# Fitting an antibody to the S1 motif of bS1

How can an antibody grip a small protein surface where positive and negative charges lie close together, mixed with nonpolar side chains? Water competes for every polar group, and a charge that attracts one neighbor may repel the next. The surface here belongs to the S1 motif domain of small ribosomal subunit protein bS1 from Neisseria meningitidis serogroup B.

Target sequence: GSLVKGSVKSVDAKGAVIALSDEVEGYLPASEFAADRVEDLTTKLKEGDEVEAVIVTVDRKNRSIKLSVK

Starting antibody Fv: VH: QVQLKESGPGLVQPSQTLSLTCTVSGFSLTDDGVNWVRQATGRGLEWMGGVDDDGDTDYNSALKSRLTITRDTSKSQVFLKMHSLQSEDTATYYCARVVRGGILPNYAMDAWGQGTTVTVSS VL: DIQMTQSPASLSASLGETVTIECRASEDISFGLAWYQQKPGKSPQLLIYNFDDLHTGVPSRFSGSGSGTQYSLKINSLQSEDVASYFCQHGDSTSFTFGGGTKLELK

A model of the two together, with the target as the first chain:
């Protein structure tokens, strides 16, 4: 549940990859961006945007971090 | 056009080692990974393992002790070797190309070989 | 490891009906879910990836939905060529898990 800041590295309709540091990335599913469903996340975010999000899941086996803006 | 084709013996004896080859075309093994999936007659699909575009391998924990997957990128071939065969290993064996479904780390298999049937007789 | 539980195991439906196949994950999945169709005697073919994206060439009568642990494949206006077994699949960079499958037959 930690609050983190990062920048959008890439984005498509279903999600974004957020650079949290030089070697750490998180991912933000479109379903975790807002309470209402976002059908195309590219209408809300673009590469380079700063994002503040909460860490929902850390999967150390797969070295992946799931984020949520909600 | 992406194609995968499995080849190997159709009949093997118990306790022997299975060796299968997946020959691919239409993509480079350095660009996309390949999984092995098997299916006993009338049963579901079982992921066995795979090799990714970097050459790293991962295996189903139930099979890991007797399963080795390797590749030869210059020949566009992926190999499966499984020791200590038993009758429960009778199945159709598929190889399939692994693709990432978008920028998120989700993976699917978008091209499958026709499969090769392996019977383990007593 | 994530387990995928698929229901029903089999179903029969009439041409033109809408059918829904369910897939439940043992925990929230962070990635997309895929669905495969396997016609009798054939290899599996990808239908849907990334939750609800149709694979190239798949008819729009197929759709995917769900979130968290609950996911569905919906077939609108069932056609005879839809007789097949259907499998859901979760996959990350290190492991893949299939549901047990659903065999769909015509009445």
């Amino acid at each position: 549940g930690s609050l983190v800041k990062g920048s959008v590295k890439s984005v498509d309709a279903k999600g974004a990859v957020i650079a949290l540091s030089d070697e750490v990335e998180g991912y933000l599913p479109a379903s975790e961006f807002a309470a209402d469903r976002v059908e195309d996340l590219t209408t809300k975010l673009k590469e380079g945007d700063e994002v503040e999000a909460v860490i929902v899941t850390v999967d150390r086996k797969n070295r992946s971090i799931k984020l949520s803006v909600k | 056009q992406v194609q995968l084709k499995e080849s190997g013996p159709g009949l093997v004896q118990p306790s022997q080692t299975l060796s299968l080859t997946c020959t691919v075309s239409g993509f480079s093994l350095t660009d996309d990974g390949v999984n092995w999936v098997r299916q006993a007659t009338g049963r579901g699909l079982e992921w066995m393992g795979g090799v990714d575009d970097d050459g790293d391998t991962d295996y189903n924990s139930a099979l890991k002790s007797r399963l080795t997957i390797t590749r030869d990128t210059s020949k566009s071939q992926v190999f499966l070797k499984m020791h200590s065969l038993q009758s429960e290993d009778t199945a159709t064996y598929y190889c399939a190309r692994v693709v990432r479904g978008g920028i998120l780390p989700n993976y699917a298999m978008d091209a499958w070989g026709q499969g090769t049937t392996v019977t383990v007789s007593s | 490891d994530i387990q995928m539980t698929q229901s029903p195991a089999s179903l029969s439906a009439s041409l033109g009906e809408t059918v829904t196949i369910e897939c439940r994950a043992s925990e929230d999945i962070s990635f997309g879910l895929a669905w495969y169709q396997q016609k009798p005697g054939k290899s599996p073919q990808l239908l849907i990836y990334n939750f609800d994206d149709l694979h190239t060439g798949v008819p729009s009568r197929f759709s995917g939905s769900g979130s968290g642990t609950q996911y569905s494949l919906k077939i609108n206006s069932l056609q005879s060529e839809d007789v097949a077994s259907y499998f859901c699949q979760h996959g990350d960079s290190t492991s893949f898990t299939f549901g047990g499958g659903t065999k769909l037959e015509l009445k």

HC and LC mark the antibody's heavy and light chains, each numbered sequentially rather than by an antibody scheme. Every round mutates the best design so far, called the incumbent. All structures and outcomes here are model predictions, untested by experiment.

## The light chain at target K14 and N62

True or false: would LC N50E + S93Q boost predicted affinity for the target? True, it goes up, and this variant becomes the incumbent.

LC N50 only grazes target K14, whereas glutamate lies against it and makes a backbone hydrogen bond, though it also approaches the like charge of target D12. LC Q93 turns serine's faint touch on target N62 into another backbone hydrogen bond. Nearby, HC L104 trades target Y27 for K14, and LC F31 trades it for target S31. The added bonds plausibly outweigh the repulsion, but neither mutation can take sole credit.

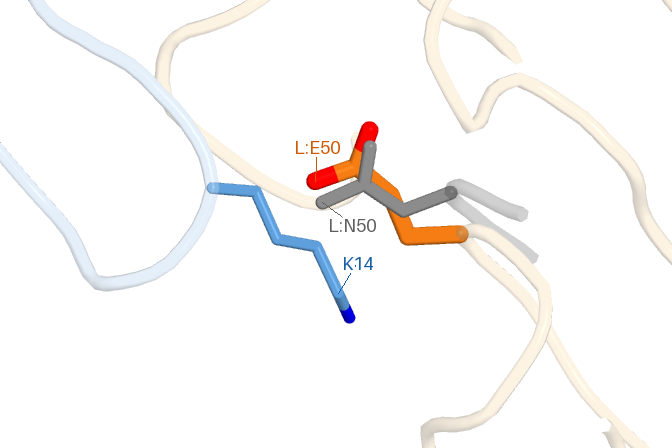
LC N50E beside target K14, with the old side chain gray, the new one orange and target residues blue. These views use one predicted model apiece and draw its polar contacts as dashes; some don't hold up in repeat predictions, and the text doesn't count them.

## CDR-H3 and the surrounding loops

Would you expect HC P105F + LC F51Q to destabilise the complex? Yes, severely, according to the model, so the incumbent stays.

HC P105 rests on target Y27, and LC F51 against target K14. The variant cannot be placed reliably, so its contacts are unknown. Losing proline may loosen the loop, while glutamine offers less nonpolar surface to lysine's hydrocarbon stem.

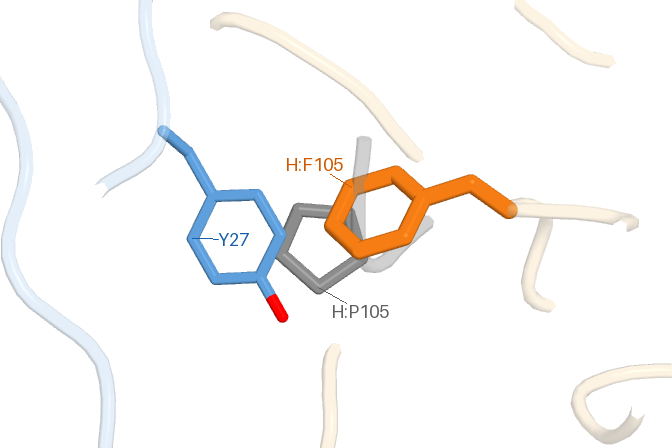
HC P105F near target Y27, overlaid on the incumbent's pose.

Is HC I103S + LC D28T a weaker or stronger partner for the target? Far weaker, the prediction suggests, and it is set aside.

HC I103 covers target S10, V11, D12 and A16, with a backbone hydrogen bond to D12. Serine is probably too small and polar to replace it. Removing LC D28 should ease repulsion from target E32, yet no dependable binding geometry emerges.

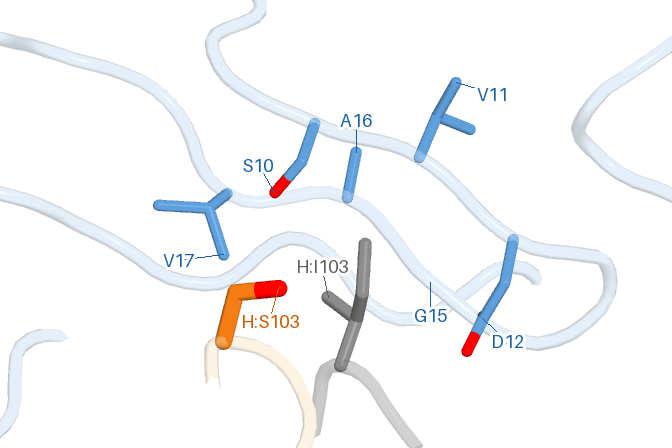
HC I103S against target S10–D12 and G15–V17, overlaid on the incumbent's pose.

True or false: would HC I103T + P105G raise predicted affinity? False; it plunges, and the incumbent holds.

Threonine keeps isoleucine's branching but brings a hydroxyl to the patch around target V11 and A16. Glycine removes the ring that meets target Y27 and frees the backbone. Either could explain why the model finds no convincing fit.

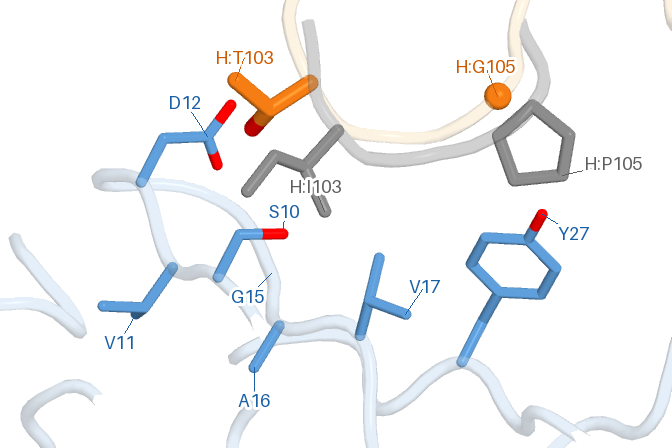
HC I103T + P105G near target S10–D12, G15–V17 and Y27, overlaid on the incumbent's pose.

Should HC R100W + LC E50H + Q93V destabilise the complex? Yes, a large loss of stability is predicted, and none is kept.

HC R100 only brushes target Y27, and tryptophan may be hard to accommodate there. The LC mutations alter the residues hydrogen-bonded to target K14 and N62. Backbone bonds can survive substitution, but the variant's placement is too uncertain to tell.

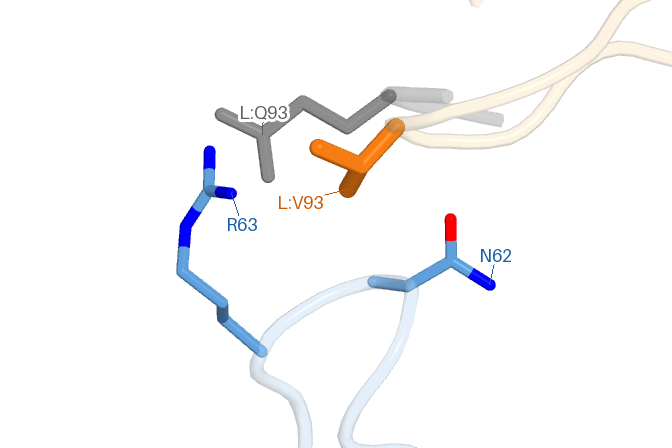
LC Q93V near target N62 and R63, overlaid on the incumbent's pose.

Does HC I103Y + L104I make a weaker or stronger partner? Much weaker, by prediction, leaving the incumbent in place.

HC L104 touches target K14, G15 and P29. Isoleucine has the same volume but branches nearer the backbone, while tyrosine at HC 103 is considerably bulkier. With no trustworthy model of the complex, a shape mismatch is only an inference.

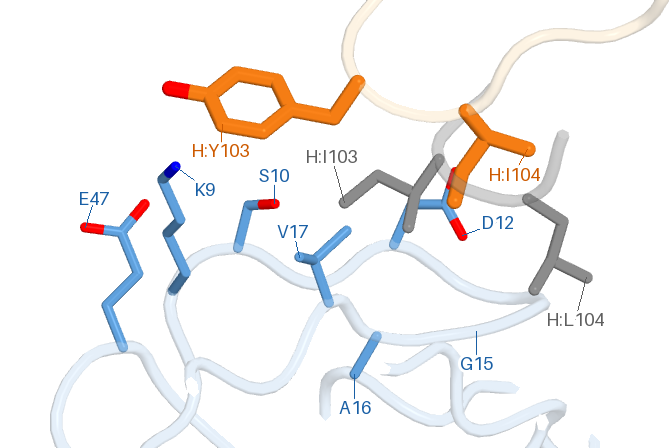
HC I103Y + L104I near target S10, D12, G15–V17 and E47, overlaid on the incumbent's pose.

True or false: would HC I103L + L104Y + P105S improve predicted affinity? False; it falls steeply, and the variant is dropped.

These three residues span the surface from target S10 to P29. The mutations move a branch, add an aromatic ring and release proline's constraint, and the binding mode becomes uncertain. Even the conservative leucine cannot be judged separately.

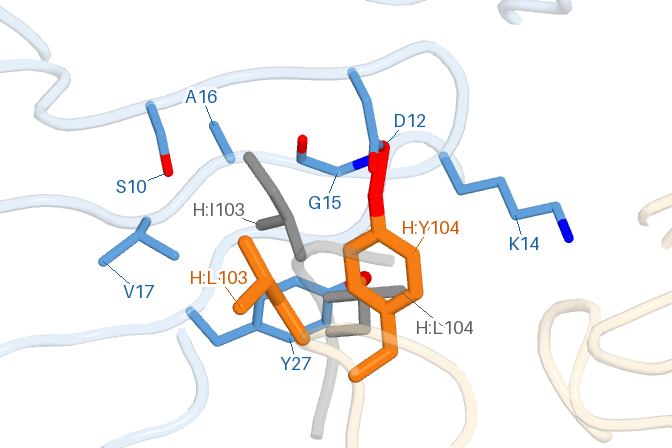
HC I103L + L104Y with target S10, D12, K14–V17 and Y27.

## Around target K14 and P29

Would you expect LC F31G + D52S to destabilise the complex? Yes, it is likely less stable, so the incumbent remains.

Glycine gives up LC F31's contact with target S31. Serine at LC 52 still hydrogen-bonds to target K14, but replaces a salt bridge. HC L104 shifts from target K14 to Y27, and LC E50 no longer crowds target D12. That relief apparently cannot repay the lost ring and charge pair.

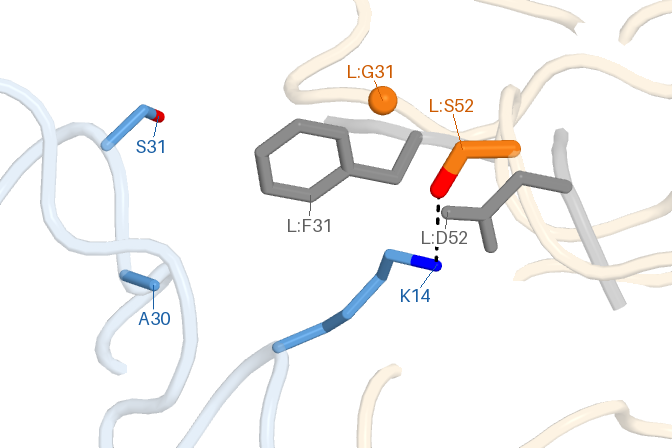
LC F31G + D52S with target K14, A30 and S31.

Is HC G102Q + L104I + LC D28E weaker or stronger? Far weaker, the model indicates, and it goes no further.

HC G102 skims target D12 and may supply a backbone bend that other residues resist. Isoleucine reshapes the contact at target G15 and P29, while glutamate keeps the negative charge near target E32. No reliable arrangement is found to distinguish these explanations.

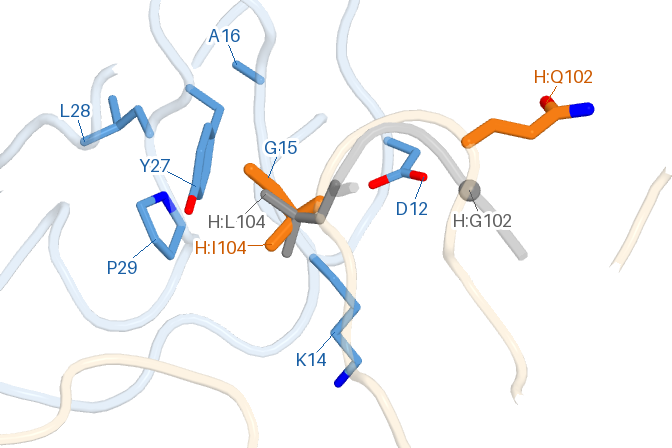
HC G102Q + L104I with target D12, K14–A16 and Y27–P29.

True or false: would LC S30F + E50N boost predicted affinity? True, it rises, giving a new incumbent.

LC S30 touches target P29 and hydrogen-bonds to K66. Phenylalanine exchanges that bond for broader contact with target P29, E32, V56 and K66; a flat ring suits proline and the carbon stems of charged residues. Restoring LC N50 keeps the backbone bond to target K14 without repelling D12, so that bond does not need glutamate. HC L104 and LC F31 also regain target Y27, and LC F31 reaches K66. Better packing and less repulsion may both contribute.

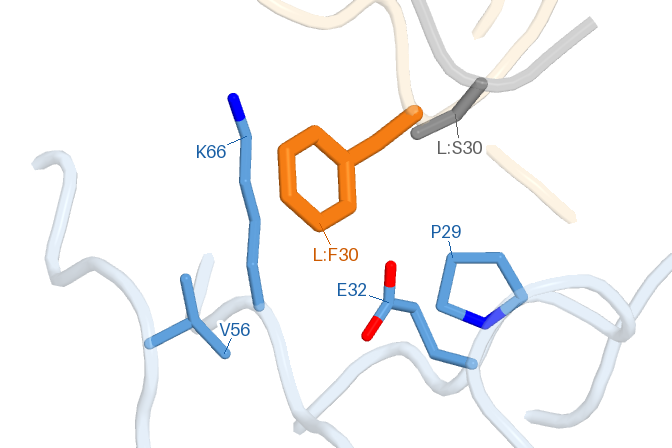
LC S30F with target P29, E32, V56 and K66.

Might LC F30V + N50Q destabilise the complex? Yes, greatly, in the prediction, and the incumbent is retained.

Valine still meets target P29 and K66 but falls short of E32 and V56. Glutamine preserves the backbone bond to target K14, while LC Q93 loses its packing against target N62. Reduced coverage at LC 30 is a plausible cause, though it is not isolated.

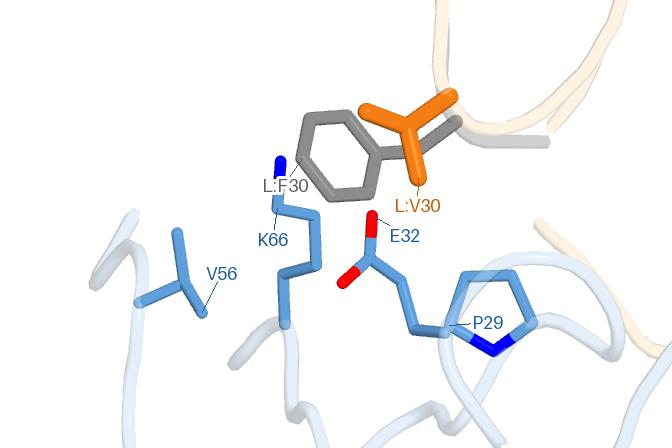
LC F30V with target P29, E32, V56 and K66.

## CDR-L1, CDR-L3 and target D59–K66

Is HC D53N + LC F30G + D92S a weaker or stronger partner? It is predicted to be much weaker and is discarded.

HC 53 has no lasting target contact with either residue. Glycine vacates the patch around target P29, the antibody shifts, and LC F31 loses target Y27 and K66. Serine at LC 92 avoids repulsion from target D59 and touches K61, but forfeits a hydrogen bond to N62. The two phenylalanines may therefore work together.

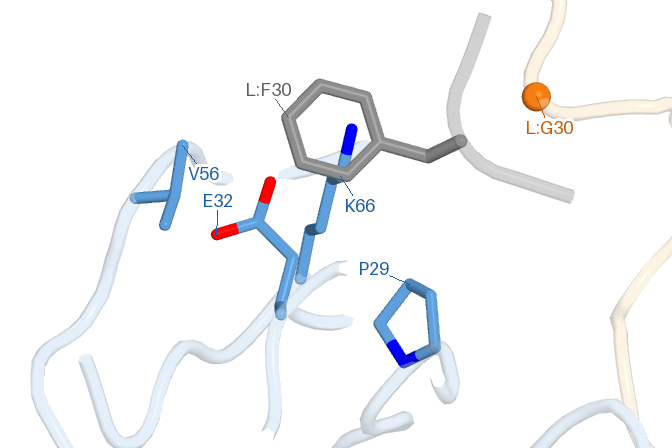
LC F30G with target P29, E32, V56 and K66.

True or false: would HC D32Y + LC H55E + T94D increase predicted affinity? True, and the variant takes over as incumbent.

Neither HC 32 nor LC 55 steadily touches the target before or after, so contacts cannot explain any part they play. LC T94 lies against target N62 with two kinds of hydrogen bond. Aspartate gives up the backbone one and gains a salt bridge to target K61, which now also pairs with HC D58. LC D94 approaches target D59, while LC D92 loses both its repulsion from D59 and its bond to N62. The new charge pairs are the likeliest benefit.

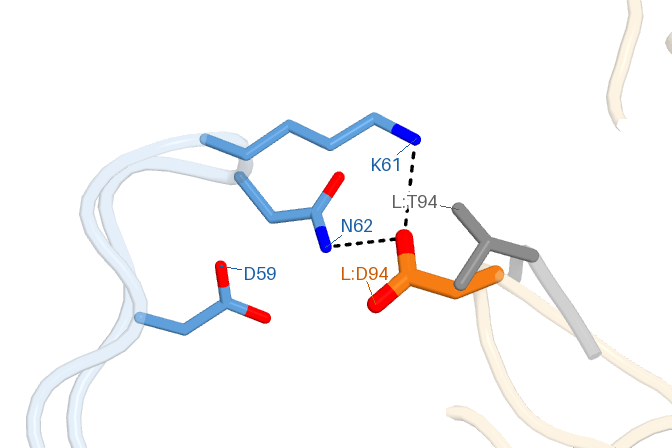
LC T94D with target D59, K61 and N62.

## Across the Y27 and K14 patches

Would you expect HC L104I + LC F30Q to destabilise the complex? Yes, the computed loss is large, and neither mutation is adopted.

HC L104 now meets target G15, Y27 and P29, while LC F30 covers target P29, E32 and K66. The model cannot settle on a position for the variant. Altered branching and a polar amide may disrupt packing on both sides of that proline.

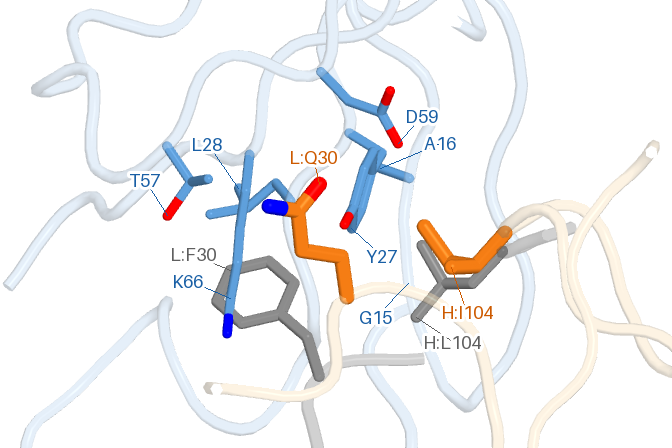
HC L104I + LC F30Q with target G15, A16, Y27, L28, D59 and K66.

Is HC G102E + LC N50R + F51L weaker or stronger? Much weaker, it appears from the model, so the incumbent stands.

Glutamate could place negative charge beside target D12, and arginine positive charge beside target K14, where LC N50 makes its backbone bond. LC F51 now only grazes that lysine. Repulsion is a reasonable guess, but the variant's geometry is unresolved.

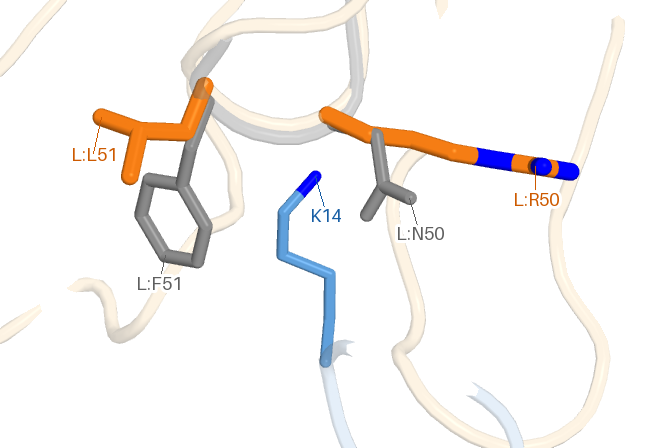
LC N50R + F51L near target K14, overlaid on the incumbent's pose.

True or false: would LC F30S + D52I + Q93S lift predicted affinity? False; it drops sharply, and the variant is rejected.

The serines shorten side chains that meet target P29 and N62, and isoleucine cannot form LC D52's salt bridge to target K14. No credible fit results. Both serines occur in the starting antibody, which casts suspicion on LC D52I without proving its role.

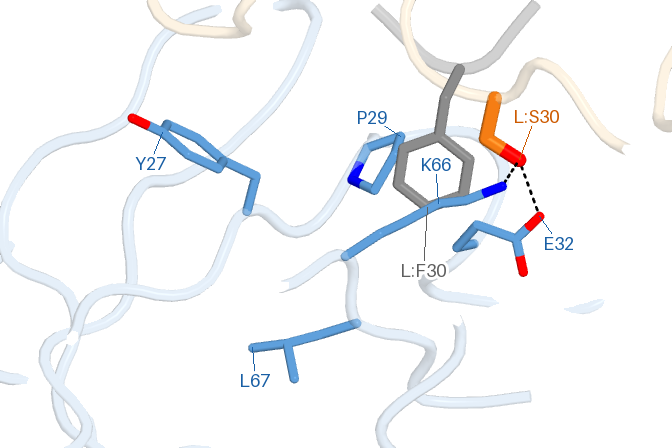
LC F30S with target Y27, P29, E32, K66 and L67.

Should HC G102Y + P105I destabilise the complex? Yes, heavily, by prediction, and the incumbent is unchanged.

Tyrosine adds bulk where glycine skims target D12, and isoleucine replaces the proline against target Y27. The binding geometry is again uncertain, perhaps because the loop depends on the distinctive backbones of glycine and proline.

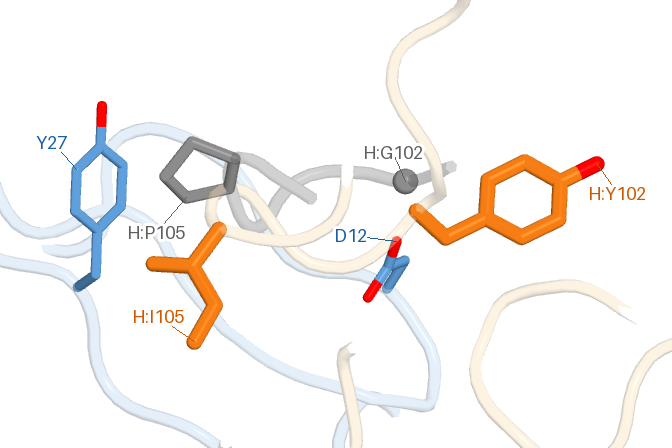
HC G102Y + P105I near target D12 and Y27, overlaid on the incumbent's pose.

## What this target asks of a binder

The best design carries HC D32Y and LC S30F + H55E + S93Q + T94D, with LC 50 back to asparagine. It is predicted to bind far better than the start, through a confidently modelled interface.

Its sequence: VH: QVQLKESGPGLVQPSQTLSLTCTVSGFSLTDYGVNWVRQATGRGLEWMGGVDDDGDTDYNSALKSRLTITRDTSKSQVFLKMHSLQSEDTATYYCARVVRGGILPNYAMDAWGQGTTVTVSS VL: DIQMTQSPASLSASLGETVTIECRASEDIFFGLAWYQQKPGKSPQLLIYNFDDLETGVPSRFSGSGSGTQYSLKINSLQSEDVASYFCQHGDQDSFTFGGGTKLELK

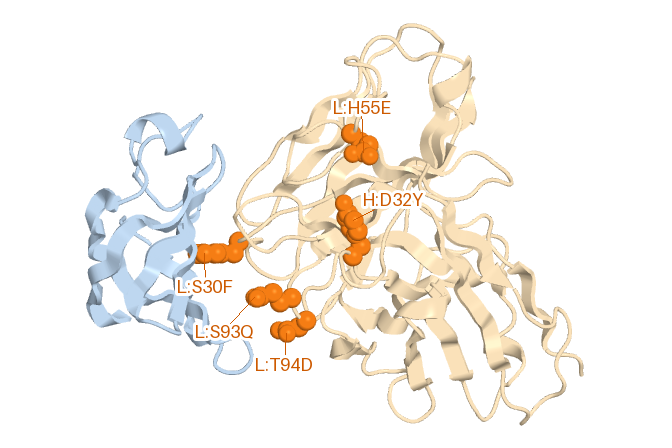
The final complex, with the target pale blue, the antibody pale orange and side chains that differ from the start as orange spheres.

The predictions favor a nonpolar CDR-H3 tip: HC I103 over target S10–D12, A16 and V17, HC L104 against target G15, Y27 and P29, and HC P105 on target Y27. Every variant altering HC 102–105 fares far worse, although each carries several mutations. Beside this tip, they favor aromatic rings at LC 30 and 31, covering target Y27, P29, E32 and K66.

Around that packing, the predictions favor acidic partners for two target lysines: LC D52 and D53 for K14, and HC D58 and LC D94 for K61. Neutral LC N50 supplies a backbone bond to target K14, while LC Q93 and D94 engage target N62. They argue against reshaping the CDR-H3 tip, shrinking the CDR-L1 rings or removing salt bridges. Nearby like charges appear tolerable when accompanied by compensating contacts.